The target was an HMA domain-containing protein from a Verrucomicrobiota bacterium.

Target sequence: MKRTLFSIAVLLAFALAGCRREDVRTLTLELPGISPQETNKISAALSPYSGVKKDSFRWDFARGTLTLAYDSMQIAGANIRMAIEETGVRVVWPKKTEKRAGH

Starting nanobody, numbered sequentially along the chain: QVQLVESGGGVVQAGGSLRLSCAASGSISSIYSMAWYRQAPGNVRRLVAAIYFDDGITNYEDSVRGRFTISRDNAENTVSLQMNSLKPEDTAIYYCNVLLLTADGNRYTRSWGQGTQVTVSS

The two are predicted to dock like this:
């Protein structure tokens, strides 16, 4: 009886605590030919998404990359891809690592 | 230059199903992705589902995940949206969209279909 009641209460507490978790990930995107003049439209396209950490943006114009952090519990990386592509900027998406059978 | 032809919209009762189809023609070799967007009255046009032609990855709005399926048909540049378990809040004009990679490979251009009405009655 006591162990059962204790276990039930602990499980309920974990369920409630788990509802507010974050999973912050770093994403580096290749944006071929991106220029400093185009940064504002990309920032504006990402601004509606509270899961995107806007203070995390790191631009590398020599390499044509944007590095950012996002909370994967609030927004999928594919939504970030689509938002940037809606501005007309090409995104070279990182390919999934695949191992084919026999290699 | 790509032309988009949409079909499959209509009126259906809640819990029902519809299948939208979008065929692309013209300069189809530059297609990067095709997608469905929708616009409900009083709202902005929003992504529903997308499929990328280079890797086959699909993307879905959270509210349709598990109910809607985007697929690329064996007929080359046709995508379909299978919409199951339809709800009144799915009522919208649905637009087909294509992203076309520019000749320099650094930018996209976008083309839209005319839109097809989907109405889900309770």
């Amino acid at each position: 009886m006591k162990r059962t009641l204790f276990s039930i209460a602990v499980l309920l507490a974990f369920a409630l605590a788990g509802c507010r978790r974050e999973d912050v990930r770093t994403l580096t995107l290749e944006l071929p030919g991106i220029s400093p003049q185009e940064t504002n439209k990309i920032s504006a396209a990402l601004s509606p998404y509270s899961g995107v950490k806007k203070d995390s943006f790191r631009w590398d114009f020599a390499r044509g990359t944007l590095t950012l952090a996002y909370d994967s519990m609030q927004i999928a990386g594919a939504n970030i891809r689509m938002a940037i592509e809606e501005t007309g900027v090409r995104v070279v998406w990182p390919k999934k690592t695949e191992k084919r059978a026999g290699h | 230059q790509v032309q988009l032809v949409e079909s499959g919209g209509g009126v259906v009762q809640a819990g029902g199903s519809l299948r939208l189809s979008c065929a692309a023609s013209g300069s189809i070799s530059s297609i990067y992705s095709m997608a469905w967007y929708r616009q409900a009255p009083g709202n902005v046009r929003r992504l529903v589902a997308a499929i990328y032609f280079d890797d086959g990855i699909t993307n879905y709005e959270d509210s349709v995940r598990g109910r809607f399926t985007i697929s690329r048909d064996n007929a080359e540049n046709t995508v379909s949206l299978q919409m199951n378990s339809l709800k009144p809040e799915d009522t919208a004009i649905y637009y087909c969209n294509v992203l076309l990679l520019t000749a320099d490979g650094n930018r996209y251009t976008r083309s839209w279909g005319q839109g097809t009405q989907v109405t889900v009655s309770s």

All structures and binding outcomes here were predicted by computation, and none was measured.

## Trial 1

N106→E/Y108→S/R110→I, all in the binder's CDR3, gave a predicted loss against the starting design, which remained the reference. Neither sequence could be placed reliably on the target, so there were no contacts to explain the difference.

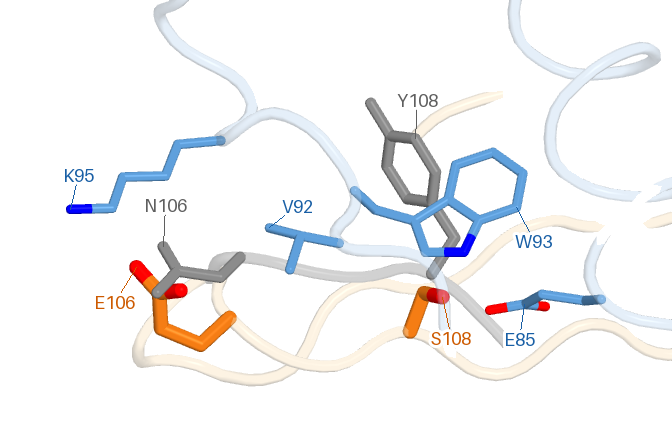
Y108→S and N106→E near target E85, V92, W93 and K95, with the old binder laid onto the new pose (old side chains gray, new ones orange, target residues blue). Each close-up shows one of several predicted models, with close polar atoms joined by dashes; only those that persist from model to model count as bonds in the text.

## Trial 2

Y32→N/L99→V/Y108→S scored below the reference and was dropped. These mutations shortened one side chain in CDR1 and two in CDR3. The binder's position again stayed uncertain, leaving the loss without a structural explanation.

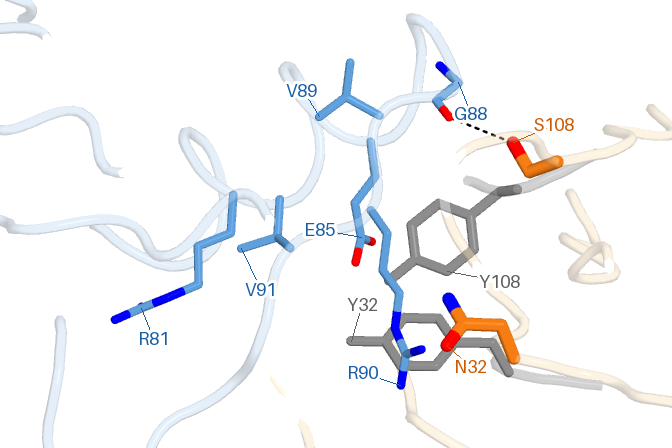
Y108→S and Y32→N, with target R81, E85 and G88 through V91.

## Trial 3

Y52→R/T58→K/L101→P produced a large predicted gain and became the reference. The binder now had a credible position on the target. In CDR2, R52 lay against target M82 and W93, a setting that suits arginine's long aliphatic stem and flat guanidinium group. K58 hydrogen-bonded to target N79 through its backbone, while P101 in CDR3 made no consistent contact. Because the mutations arrived together, none could be given the credit alone.

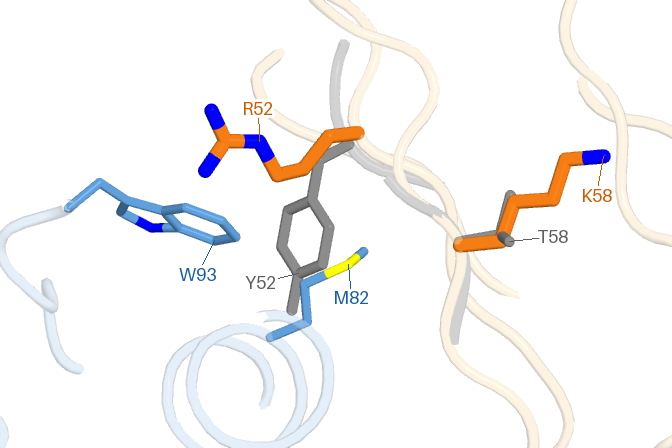
Y52→R and T58→K with target M82 and W93, the old binder laid onto the new pose.

## Trial 4

With I51→L in CDR2, computed binding went down, and the reference kept I51. Isoleucine had only grazed target M82, and leucine grazed target W93 instead as the binder shifted. Binder R52 gained a salt bridge to target E85 but left M82, and binder K58 lost its backbone bond to target N79. Position 51 therefore seemed to matter more for seating its neighbours than for touching the target.

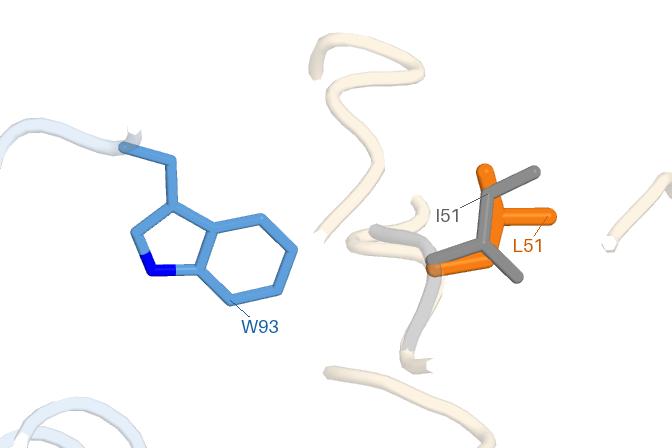
I51→L beside target W93, with the old binder laid onto the new pose.

## Trial 5

R107→E was expected to hurt binding severely and was rejected. This CDR3 arginine had formed a salt bridge with target E38, hydrogen-bonded to the backbone of target P32 and G33, and rested against target V89. With glutamate, no dependable complex was found. The likely reason was that glutamate could not donate those hydrogen bonds and would bring a negative charge toward E38.

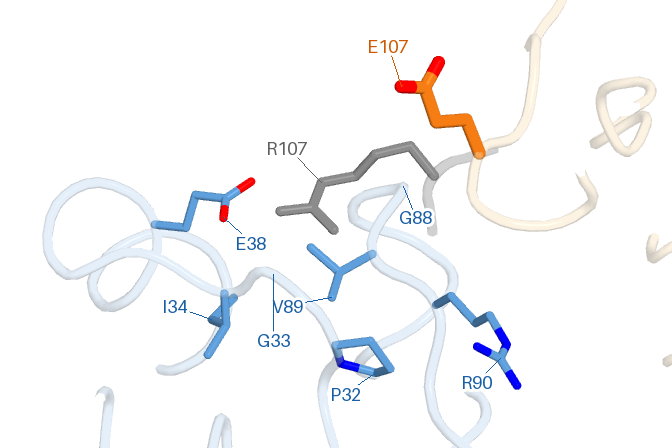
R107→E laid onto the earlier pose, with target P32, G33, E38 and V89.

## Trial 6

I57→T/L99→I/N106→S/R107→S scored far below the reference, which stood. The variant had no reliable placement. Previously, binder I57 had covered target M82 and W93, and L99 had leaned on target E86. Binder N106 had touched target P32 and bonded to R90 through both backbone and side chain. Serine at 107 could not replace arginine's salt bridge, which echoed trial 5, but the other mutations may also have contributed.

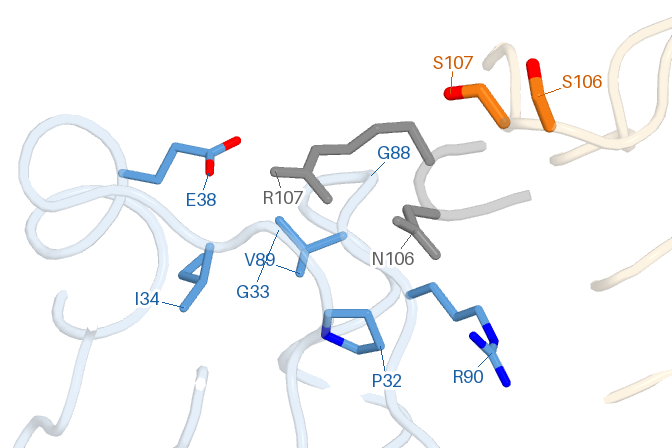
R107→S and N106→S laid onto the earlier pose, with target P32, G33, E38 and R90.

## Trial 7

Y32→N, made alone in CDR1, gave a predicted gain and was carried forward. Tyrosine had both pressed against target E85 and hydrogen-bonded to it, whereas asparagine kept just the hydrogen bond. Binder R52 gained a salt bridge to E85, L99 moved from target E86 to E85, and I57 reached target A78, although R107 lost touch with target V89. Removing the bulky ring may have given other side chains room around E85. The same mutation had been part of a predicted loss in trial 2, with different partners and before the binder had a settled position.

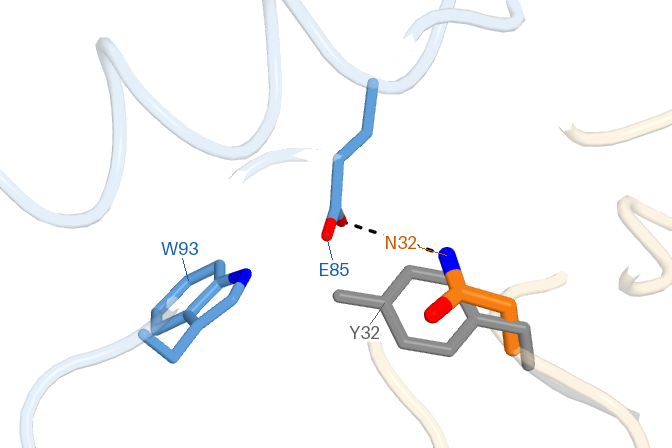
Y32→N with target E85 and W93.

## Trial 8

Computed binding fell sharply with S33→V/R52→Q/I57→L/Y108→W, and the set was discarded. No trustworthy complex remained. Binder S33 had only brushed target E86, but glutamine at 52 removed the charge paired with target E85, and leucine at 57 reshaped the side chain facing target A78 and M82. Binder Y108 had nestled against target E85, G88, V89 and R90, with a backbone-to-backbone bond to G88. Tryptophan may have been too large there, though its effect was not isolated.

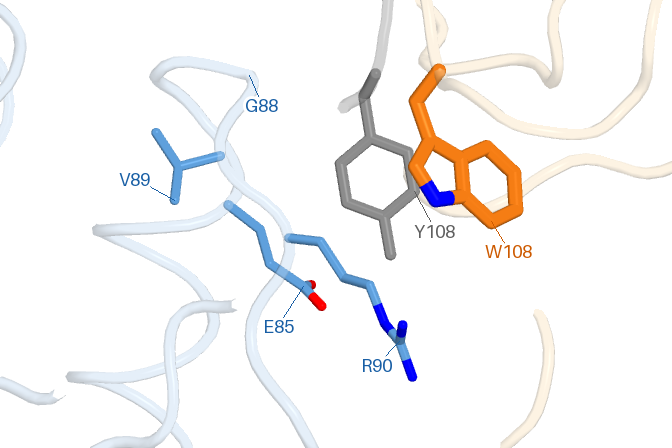
Y108→W laid onto the earlier pose, with target E85, G88, V89 and R90.

## Trial 9

I57→E in CDR2 brought a predicted loss, so isoleucine stayed. Glutamate retained the contacts with target A78 and M82 and added W93. Binder R107 regained target V89, while binder N59 lost its hydrogen bond to target Y49. Touching more of the target was evidently not enough, perhaps because a carboxylate against this nonpolar patch gives up water without gaining a charged partner.

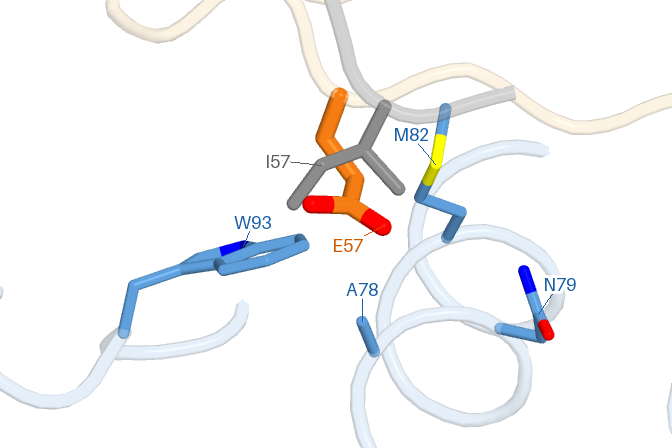
I57→E with target A78, N79, M82 and W93.

## Trial 10

A50→G/D55→N/N59→K, all in CDR2, left computed binding essentially unchanged, and the reference was retained. Binder N59 had hydrogen-bonded to target Y49 and touched M82. The longer lysine kept both interactions and spread across target Y49, N79 and A83. Binder positions 50 and 55 made at most glancing contact before and after. The broader footprint brought no net benefit, at least in this combination.

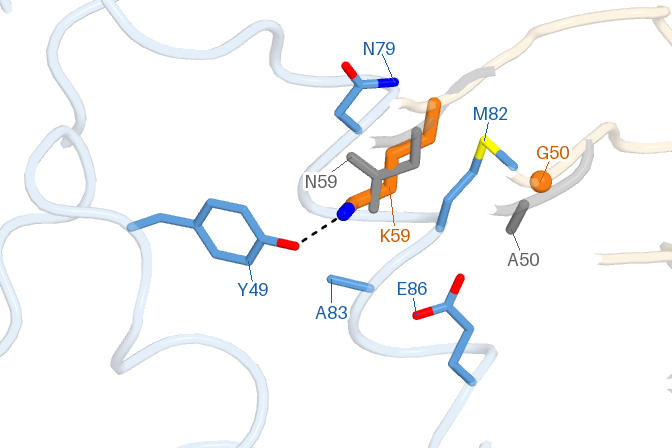
N59→K and A50→G with target Y49, N79, M82, A83 and E86.

## Trial 11

L99→I in CDR3 scored below the reference and was not kept. Leucine had rested on target E85, whereas isoleucine lay against target E86, and binder R110 lost its salt bridge to E86. Isoleucine branches closer to the backbone, and that difference in shape may have disturbed the neighbouring charge pair.

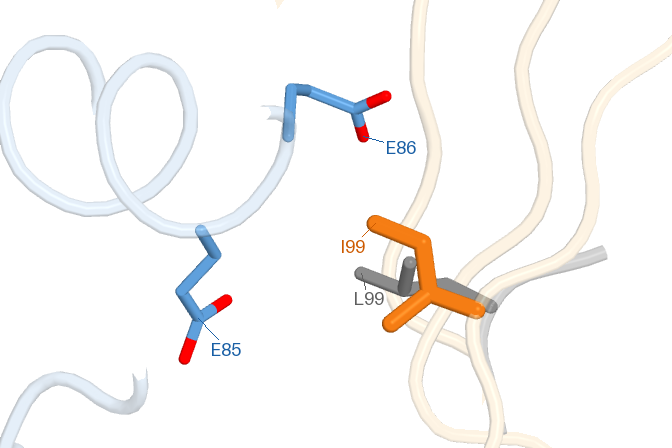
L99→I with target E85 and E86.

## Trial 12

A large predicted loss followed I57→V/L99→Y/N106→E/Y108→F, leaving the reference in place. The variant could not be docked with confidence. Valine offered less surface to target A78 and M82, and tyrosine added bulk where binder L99 had met target E85. Glutamate replaced the N106 amide that bonded to target R90, and phenylalanine removed the hydroxyl from the ring beside target G88 and V89. Any of these could have contributed.

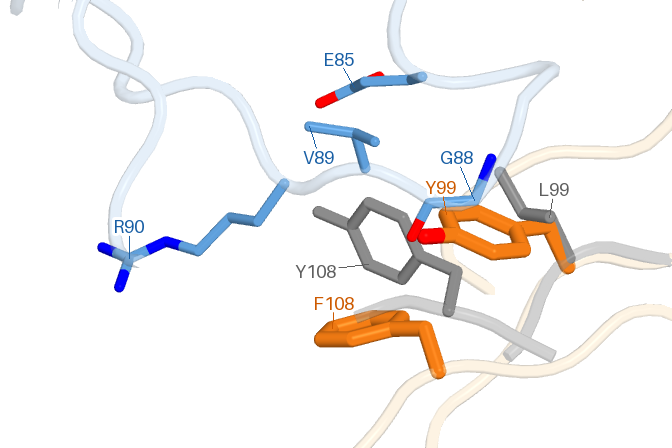
Y108→F and L99→Y laid onto the earlier pose, with target E85, G88, V89 and R90.

## Trial 13

With N32→V/F53→L/D54→Q/G105→P, computed binding went up, and this design became the reference. Valine gave up the hydrogen bond to target E85 and only brushed it. Binder positions 53 and 54 still had no lasting contact, and position 105 still skimmed target R90. Elsewhere, binder N59 gained a bond to the backbone of target N79, while R107 recovered target V89 but lost its bond to P32. Proline may have stiffened CDR3 in a useful shape, but the contacts did not clearly explain the gain.

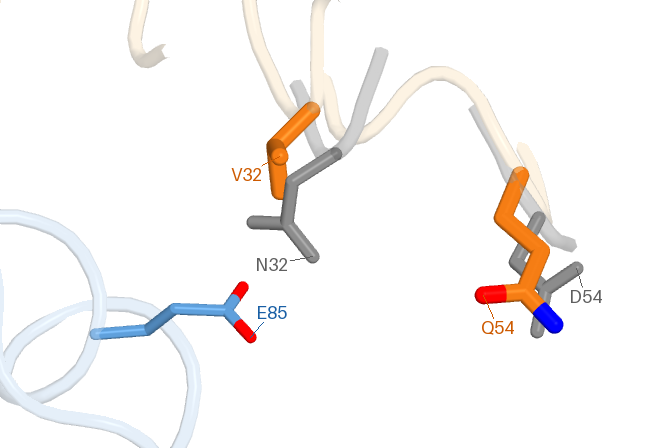
N32→V and D54→Q, with target E85.

## Trial 14

I57→E/R107→N/R110→Y scored far below the reference and was set aside. No reliable binding position emerged. Besides repeating the mutation from trial 9, the set removed two CDR3 arginines. Binder R107 had paired with target E38, while R110 had lain against target E86, forming a salt bridge and bonding to its backbone. Neutral replacements could preserve neither charge pair, which probably contributed to the result.

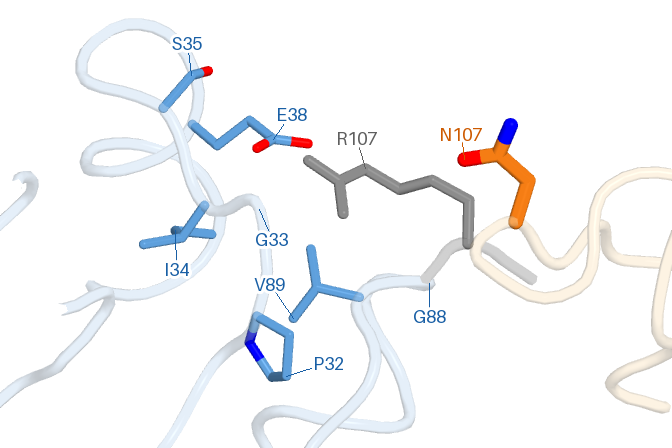
R107→N laid onto the earlier pose, with target G33, E38 and V89.

## Trial 15

V32→N/I57→E/P101→D/N106→Y was expected to hurt binding, and the reference held. Binder Y106 kept the contact with target P32 and the backbone pairing with R90, but lost asparagine's additional hydrogen bond to R90. Binder E57 met target A78 and M82 rather than M82 and W93, while N32 and D101 touched the target only lightly. Binder N59 lost its bond to the backbone of target N79, and new contacts around target E85 and E86 did not compensate. I57→E had been unfavourable alone, so the loss could not be pinned on the other mutations.

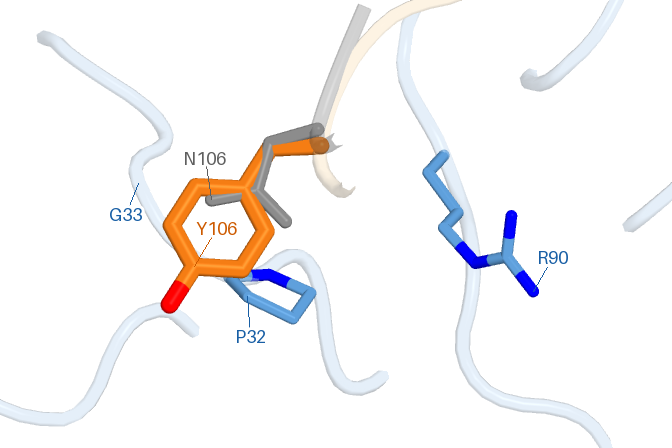
N106→Y with target P32, G33 and R90.

## Trial 16

Computed binding dropped steeply with I51→F/I57→L/L99→P/R110→E, which was rejected. The complex could no longer be modelled reliably. The first two mutations altered the binder's CDR2 near target M82 and W93, and proline constrained the backbone where L99 had met target E85. Glutamate at binder position 110 would face target E86 with a like charge, a plausible but unisolated cause.

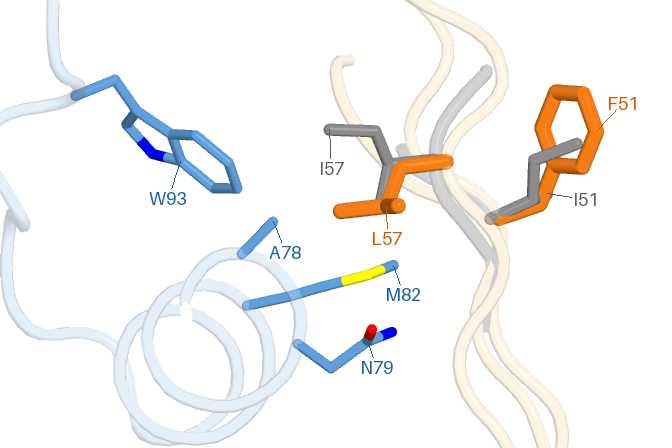
I57→L and I51→F laid onto the earlier pose, with target A78, N79, M82 and W93.

## What the predictions favored

The best design came from trial 13 and carried Y32→V/Y52→R/F53→L/D54→Q/T58→K/L101→P/G105→P. It scored far above the start, with a moderately confident predicted interface.

Final sequence: QVQLVESGGGVVQAGGSLRLSCAASGSISSIVSMAWYRQAPGNVRRLVAAIRLQDGIKNYEDSVRGRFTISRDNAENTVSLQMNSLKPEDTAIYYCNVLLPTADPNRYTRSWGQGTQVTVSS

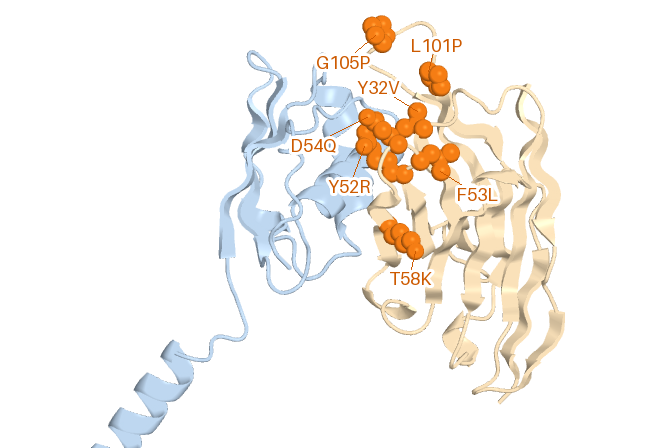
The whole final complex, with the target pale blue, the binder pale orange and the side chains that differ from the start as orange spheres.

The predictions favored arginines at binder positions 52, 107 and 110, facing target E85, E38 and E86, respectively. The evidence was most direct for R107, where charge reversal alone caused a large predicted loss. The target's M82 and W93 patch suited the stem of R52 and a nonpolar isoleucine at 57. Its G88 to R90 loop paired with the backbone of binder N106 and Y108, whose amide and aromatic ring added further contact, although neither was mutated alone. Binder S33, K58, N59 and D62 supplied surrounding hydrogen bonds.

The predictions also preferred a side chain smaller than tyrosine at binder position 32, isoleucine at 51 and leucine at 99. They argued against acidic residues facing the target's glutamates or its nonpolar patch, and against assuming that leucine and isoleucine are interchangeable.